# Fitting a nanobody to a DUF2442 domain-containing protein

How can a binder cover a surface where acidic side chains lie beside aromatic and aliphatic ones? This site on a DUF2442 domain-containing protein poses that problem: burying nonpolar groups is generally favorable, but taking water away from a carboxylate is costly unless a polar partner replaces it.

Target sequence: MNITERELVEAERNMARLRGDARAVSAHYDRRADRVLVRLSTGLELAFPPSMAEGLADASPADLNQIEVSPAGLGLHWPRLDADLYLPALLQGVFGSPSWMAA

Starting nanobody: QGQLVESGGGLVQPGGSLRLSCADAGSIRRGSLMAWYRQAPGKERELVARILNSSFIDYADFVKGRFTISRDNAKSTLYLQMNSLKPEDTAMYYCARRDLWDENGREYWGQGTRVTVSA

Backbone model:
Amino acid sequence: MNITERELVEAERNMARLRGDARAVSAHYDRRADRVLVRLSTGLELAFPPSMAEGLADASPADLNQIEVSPAGLGLHWPRLDADLYLPALLQGVFGSPSWMAA
Amino acid sequence: QGQLVESGGGLVQPGGSLRLSCADAGSIRRGSLMAWYRQAPGKERELVARILNSSFIDYADFVKGRFTISRDNAKSTLYLQMNSLKPEDTAMYYCARRDLWDENGREYWGQGTRVTVSA
């Protein structure tokens, strides 16, 4: 049991490091699944419904379709919504202001 | 290119309040991620709060509703309202800016302002 505990702690540390290093490579909105999809530099993909994120929640599919990824891959911008998300925060489960997240 | 200057630190009793300011000679823009960090002696610098816009604000767990980050883009100023201060909040407080749309993602730092909370 203790050996598996040590291995689990090590795995958790490795995943935290990967999340800290991750950058967005591309992003798009999948209308059929109603998901924003962000391909990461780690090879993983982040997927979330727009309703989860402040600034996207009541947006039309047409407005959600236009997504810009910042040069360093840390920012996501929806020009038609004037909405911005910060990728490292998304990976930590933060999708809006404290009041948004409390709701 | 931008110079960050913090102010508003000082000595305060437990339970007291301080308002920190960070003036940025450059421009605070839509894509400017602004943050406050702190560093107590012998400890690593840690995030206190960060703000991208009114819809994206993040606080460290230890804040527990006591601090409020805000920004005024017209004045190129970042604020941290600190209430219910505790001795463990004693630290140097640093302002930071990262312009997410810059090619290099360069981070700029101020020199810090000292906050001391003691009886």

All structures and all gains or losses in binding described here are computed predictions, unconfirmed by experiment. Numbering is sequential along each chain and follows no antibody scheme.

At the start, all three binding loops (CDR1, CDR2 and CDR3) touch the target. Each trial makes one mutation in the parent, the best design so far, which changes only when a mutation is kept. Target residues are labelled as such, and all others belong to the binder.

## CDR2 and its neighboring loops

What happens with lysine in place of Ser54, in CDR2?

Result: Predicted affinity is essentially unchanged. Both side chains only graze target Glu54 and Ser97, and a new salt bridge from Arg30 to target Asp82 brings no evident benefit. Serine stays.

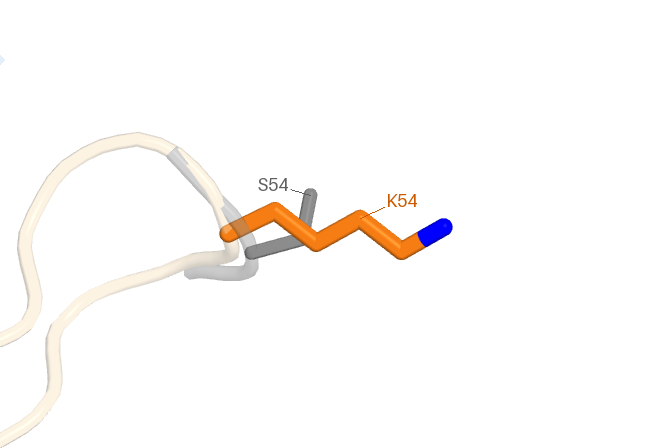
Lysine (orange) in place of Ser54 (gray), with no target residue, blue in other close-ups, near enough to draw. The close-ups each come from a single predicted structure, whose polar contacts are dashed; the discussion ignores those that don't recur across predictions.

How does isoleucine in place of Phe56 affect the same loop?

Result: The mutation is predicted to strengthen binding and is kept. Phenylalanine lies against target Tyr86, Ala89 and Val94, whereas isoleucine meets target Pro98. Ser55 loses its backbone hydrogen bond to target Ser97, but Asn53 bonds to target Asp84 and Ile57 reaches target Tyr86. The smaller side chain may let the loop settle differently.

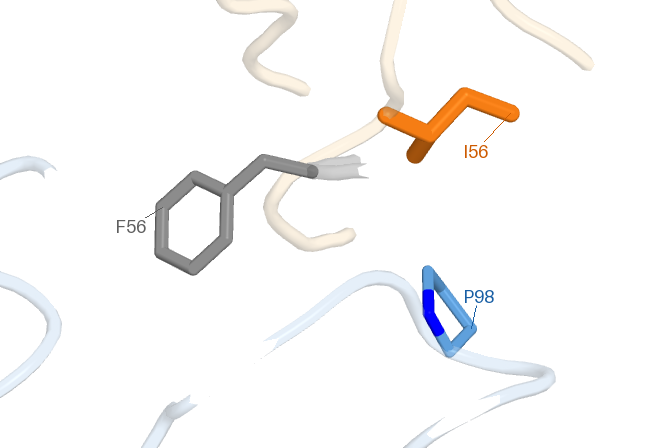
Isoleucine in place of Phe56 near target Pro98, with the old binder laid onto the new pose.

What about reversing a CDR3 charge, with glutamate in place of Arg98?

Result: The prediction is about level, so arginine remains. Contact with target Leu74 dwindles, which suggests that this position contributes little.

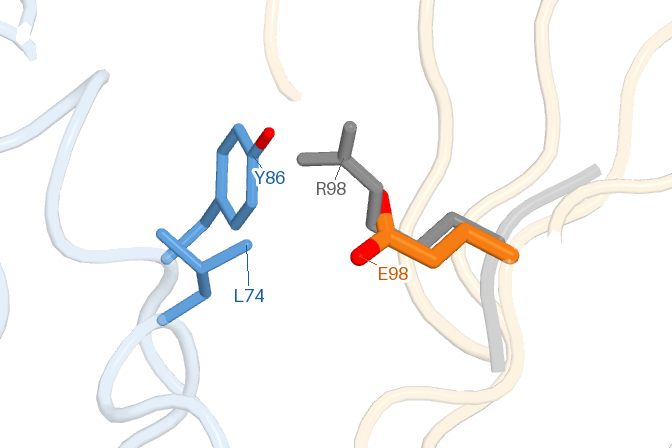
Glutamate in place of Arg98, with target Leu74 and Tyr86.

## CDR1 and the surface around target Tyr86

How does histidine in place of Arg30, in CDR1, compare?

Result: It comes out ahead in the prediction and joins the parent. Histidine still rests against target His77 but gives up arginine's salt bridge to target Asp82. The contacts alone do not explain the gain.

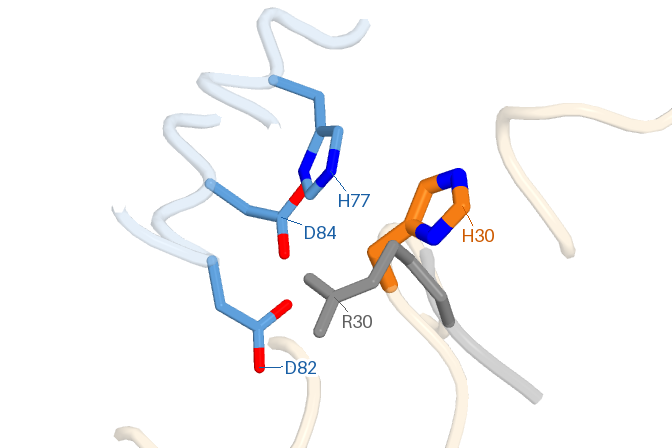
Histidine in place of Arg30, with target His77, Asp82 and Asp84.

What follows from tryptophan in place of Leu33, also in CDR1?

Result: Predicted affinity decreases sharply. Leucine touches target Tyr86, while the variant cannot be placed reliably on the target. The bulky indole probably lacks room.

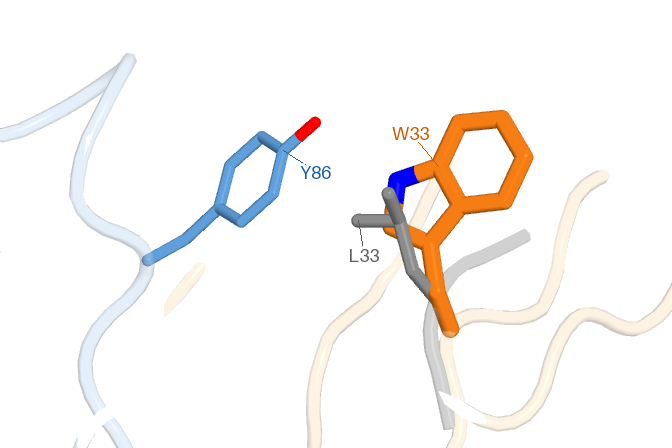
Tryptophan in place of Leu33, with target Tyr86.

And tryptophan in place of Arg50, at the start of CDR2?

Result: The predicted effect is strongly negative. Arginine only brushes target Tyr86, yet tryptophan leaves the binding arrangement uncertain. Even a lightly engaged position may be unable to house a rigid ring.

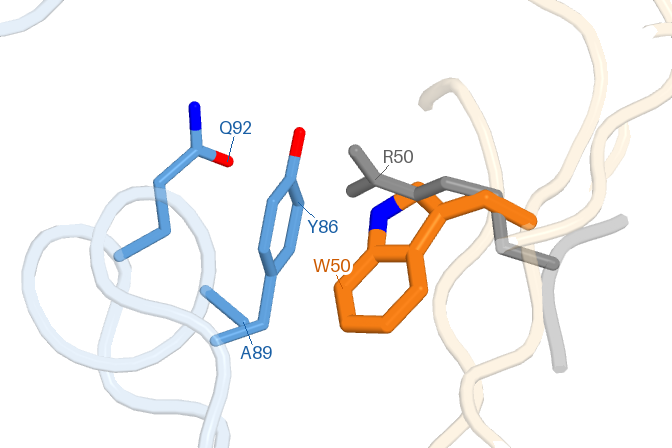
Tryptophan in place of Arg50, with target Tyr86, Ala89 and Gln92.

## Around target His77, Asp82 and Asp84

What does glutamate in place of Leu52 do in CDR2?

Result: The modelled interface deteriorates severely, and no dependable pose emerges. Leucine sits against target Asp84 and Leu85, so glutamate plausibly trades nonpolar packing for repulsion between like charges.

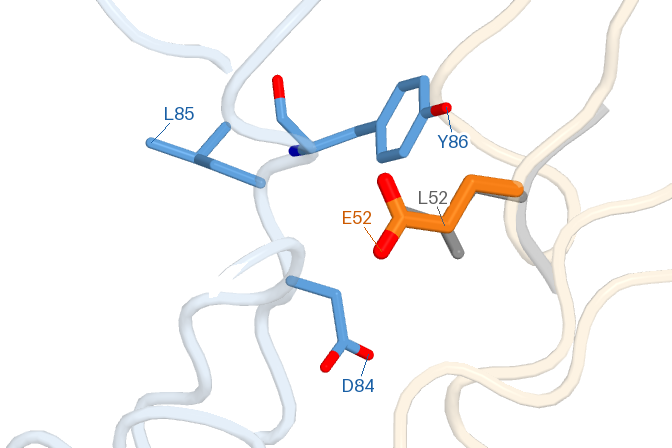
Glutamate in place of Leu52, with target Asp84, Leu85 and Tyr86.

How does CDR1 respond to serine in place of His30?

Result: The variant falls far behind in the prediction, with no convincing placement. Serine is probably too short to reproduce histidine's contact with target His77.

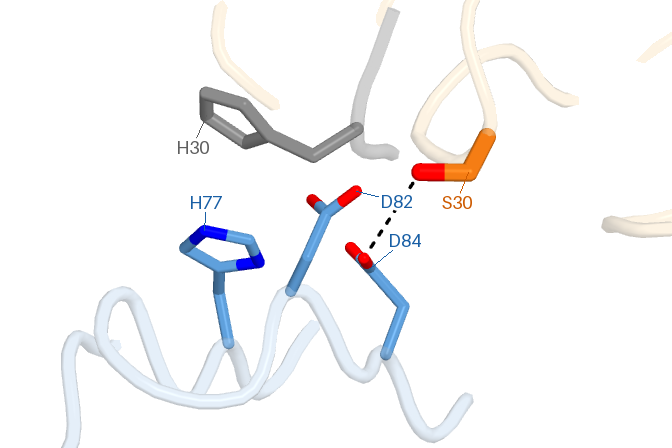
Serine in place of His30, with target His77, Asp82 and Asp84.

What does lysine in place of Ser54 do in the current parent?

Result: Predicted affinity increases greatly, and lysine is carried forward. Serine has no steady partner, whereas lysine lies against target Asp82, forming a salt bridge and a hydrogen bond to its backbone. Asn53 also bonds to that backbone, and His30 gains hydrogen bonds to target His77 and Asp84. This mutation was neutral before Ile56 and His30 arrived, so its value appears to depend on how the loops are seated.

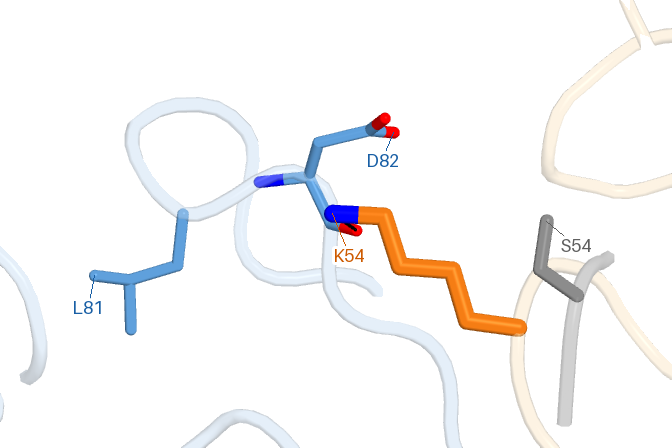
Lysine in place of Ser54 near target Leu81 and Asp82, with the old binder laid onto the new pose.

What about arginine in place of Gly31, in CDR1?

Result: It is predicted to weaken binding substantially. Glycine scarcely meets target Asp84, while arginine forms a salt bridge with target Glu68 and leans on target His77. However, His30 loses its hold on target His77 and Asp84, suggesting that arginine displaces something more valuable than it adds.

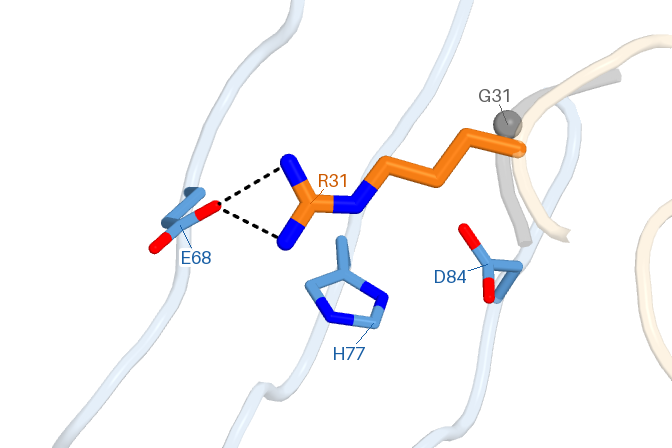
Arginine in place of Gly31, with target Glu68, His77 and Asp84.

Back in CDR2, how does lysine in place of Leu52 fare?

Result: It comes out far behind in the prediction, without a trustworthy pose. Leucine now nestles against target Asp84, Leu85 and Tyr86. Since both charges fare badly, this position probably needs nonpolar packing despite the nearby acid.

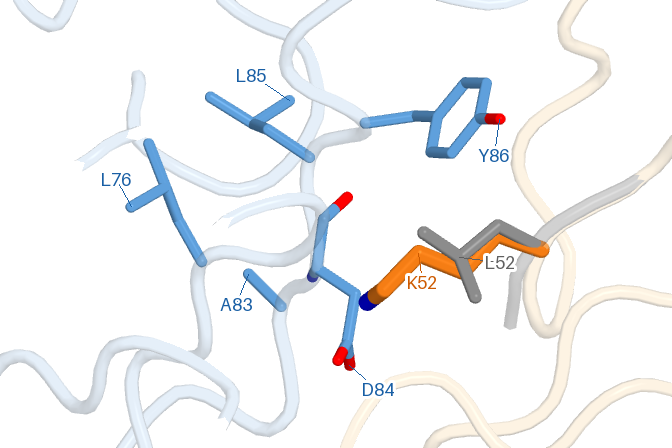
Lysine in place of Leu52, laid onto the parent's pose, near target Asp84, Leu85 and Tyr86.

Next door, what comes of phenylalanine in place of Asn53?

Result: Predicted affinity decreases. The ring touches target Asp82 and Asp84 but cannot supply asparagine's hydrogen bonds to them, and His30 loses its hydrogen bonds too. New contacts from Gly31 to target Asp84 and from Trp101 to target Leu76 apparently do not compensate.

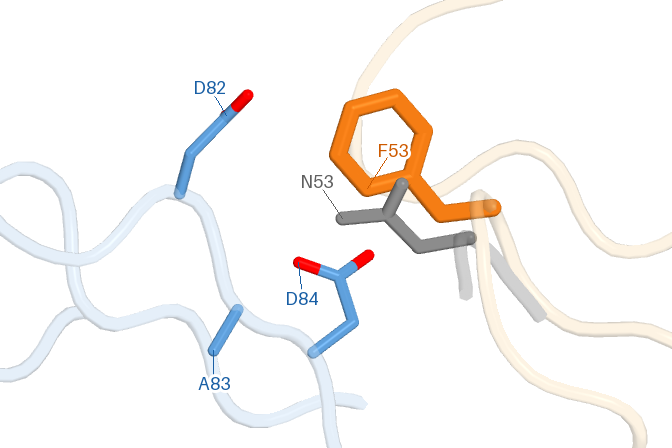
Phenylalanine in place of Asn53, with target Asp82, Ala83 and Asp84.

## From target Tyr86 to Leu74

Does methionine in place of Ile57, in CDR2, change anything?

Result: The predicted effect is negative. Both residues contact target Tyr86, and Trp101 gains contact with target Leu76, so the contacts offer no clear reason. Methionine's greater flexibility may carry a cost.

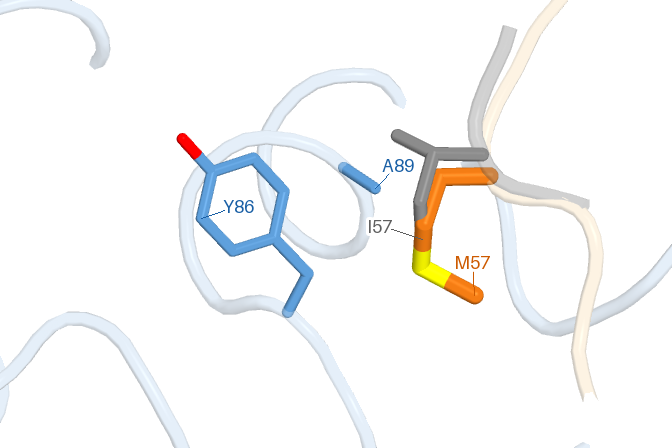
Methionine in place of Ile57, with target Tyr86 and Ala89.

What happens in CDR3 with glutamine in place of Leu100?

Result: Binding is predicted to weaken greatly, and the variant's position becomes uncertain. Leucine spans target Leu74 and Tyr86, a largely nonpolar surface that probably suits an amide poorly.

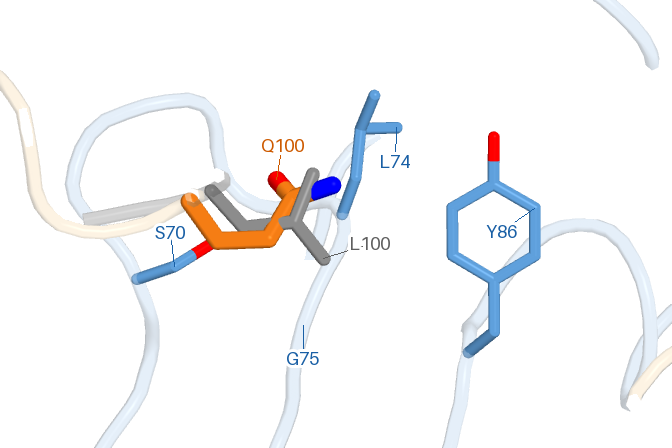
Glutamine in place of Leu100, with target Ser70, Leu74, Gly75 and Tyr86.

Further along CDR3, what about leucine in place of Gly105?

Result: The modelled interface improves, and this variant becomes the parent. Glycine makes no lasting contact, while leucine reaches target Ala72 and Leu74, likely extending the hydrophobic patch beside Leu100.

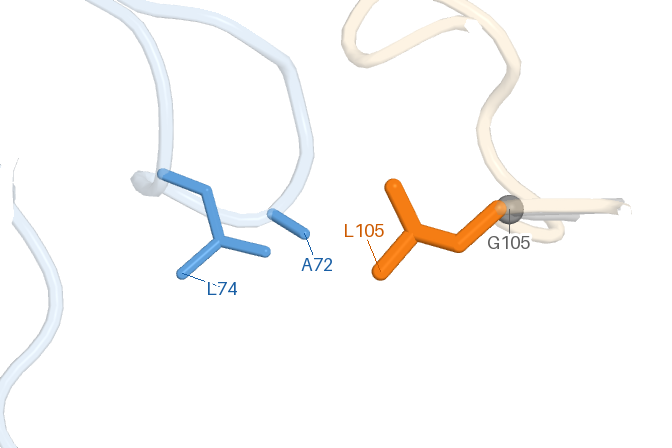
Leucine in place of Gly105, with target Ala72 and Leu74.

## The CDR2 and CDR1 side of the interface

How does asparagine in place of Ile56 alter CDR2?

Result: Predicted affinity decreases steeply. Isoleucine lies against target Ser97 and Pro98, its backbone bonded to the former. Asparagine instead bonds to the backbone of target Asp84 and Tyr86 and touches target Leu85. Arg50 and Ser55 gain contacts, but Asn53 loses its bonds to target Asp82, and His30 its packing against target Asp84. The amide may pull the loop out of a favorable arrangement.

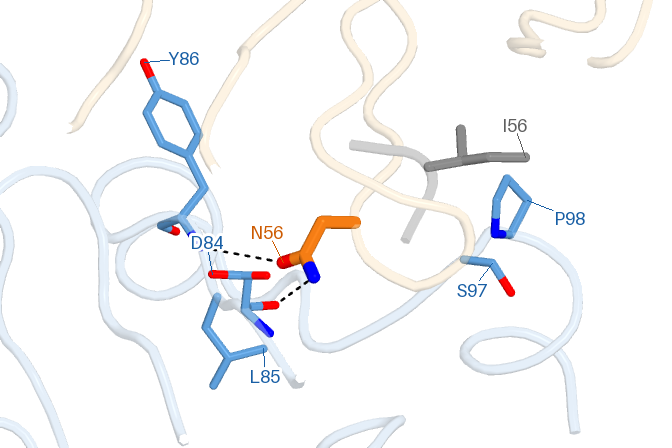
Asparagine in place of Ile56, with target Asp84, Leu85, Tyr86, Ser97 and Pro98.

What does aspartate in place of Gly31 do in CDR1?

Result: The predicted effect is roughly neutral, and glycine stays. Both barely reach target Asp84. This position seems to tolerate a side chain that leaves His30 undisturbed.

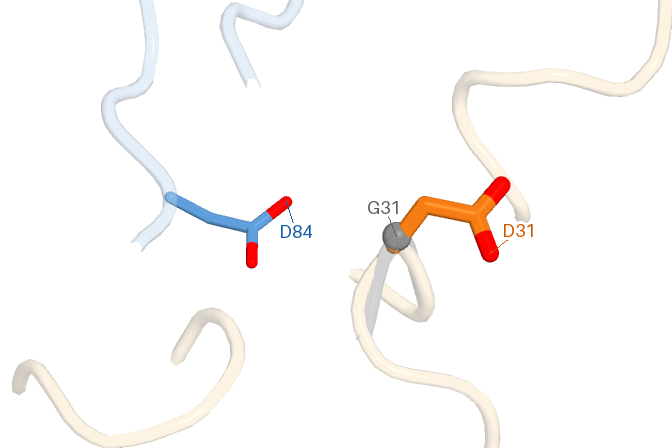
Aspartate in place of Gly31, with target Asp84.

How does arginine in place of His30, restoring the starting residue, compare?

Result: It comes out behind in the prediction. Arginine keeps the contacts with target His77 and exchanges histidine's hydrogen bond and packing at target Asp84 for a salt bridge. Ser55 switches its hydrogen bond from target Glu54 to the backbone of target Asp84, and Ile56 loses its bond to target Ser97. The compact ring may fit better alongside CDR2.

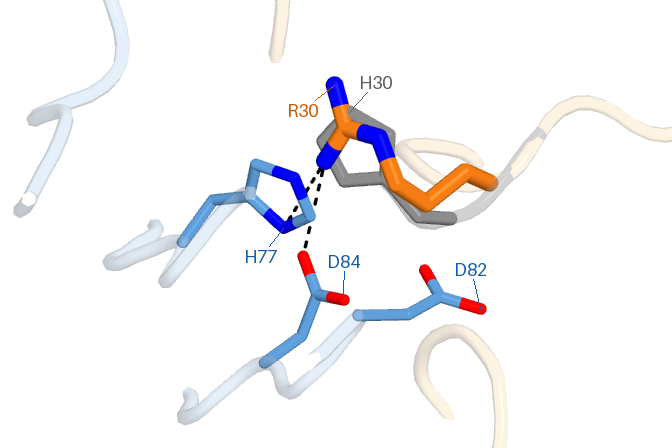
Arginine in place of His30, with target His77, Asp82 and Asp84.

## The whole interface

The best design carries histidine in place of Arg30, lysine in place of Ser54, isoleucine in place of Phe56 and leucine in place of Gly105. It comes out far ahead of the start in the prediction, with a confidently modelled interface.

Final sequence: QGQLVESGGGLVQPGGSLRLSCADAGSIRHGSLMAWYRQAPGKERELVARILNKSIIDYADFVKGRFTISRDNAKSTLYLQMNSLKPEDTAMYYCARRDLWDENLREYWGQGTRVTVSA

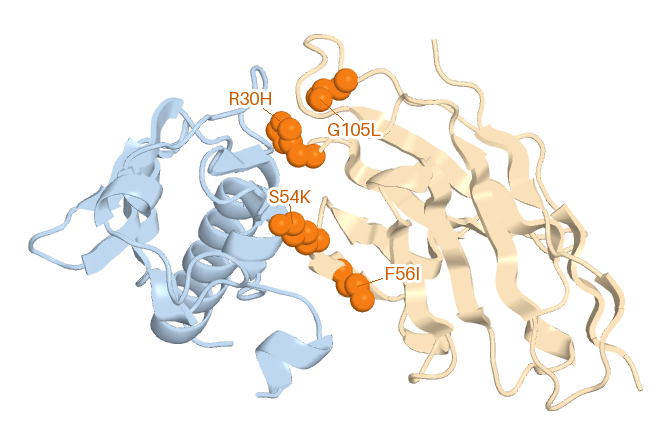
The final complex, with the target pale blue, the binder pale orange and the mutated side chains as orange spheres.

What does this target want from a binder? At the polar patch, the predictions favor His30 against target His77 and Asp84, hydrogen bonding from Asn53 to target Asp82 and Asp84, and a positive Lys54 seated within reach of target Asp82.

Elsewhere they favor aliphatic side chains: Leu33, Leu52, Ile57 and Leu100 around target Tyr86, Ile56 on target Pro98, and Leu105 over target Ala72 and Leu74. Trp101 covers target Glu68 through Pro71, although no trial tests it.

The predictions argue against either charge at binder position 52, amides at 56 and 100, tryptophan at 33 and 50, phenylalanine at 53 and 56, methionine at 57, and serine or arginine at 30. They also discourage adding a salt bridge at the expense of existing hydrogen bonds, as arginine does at 31.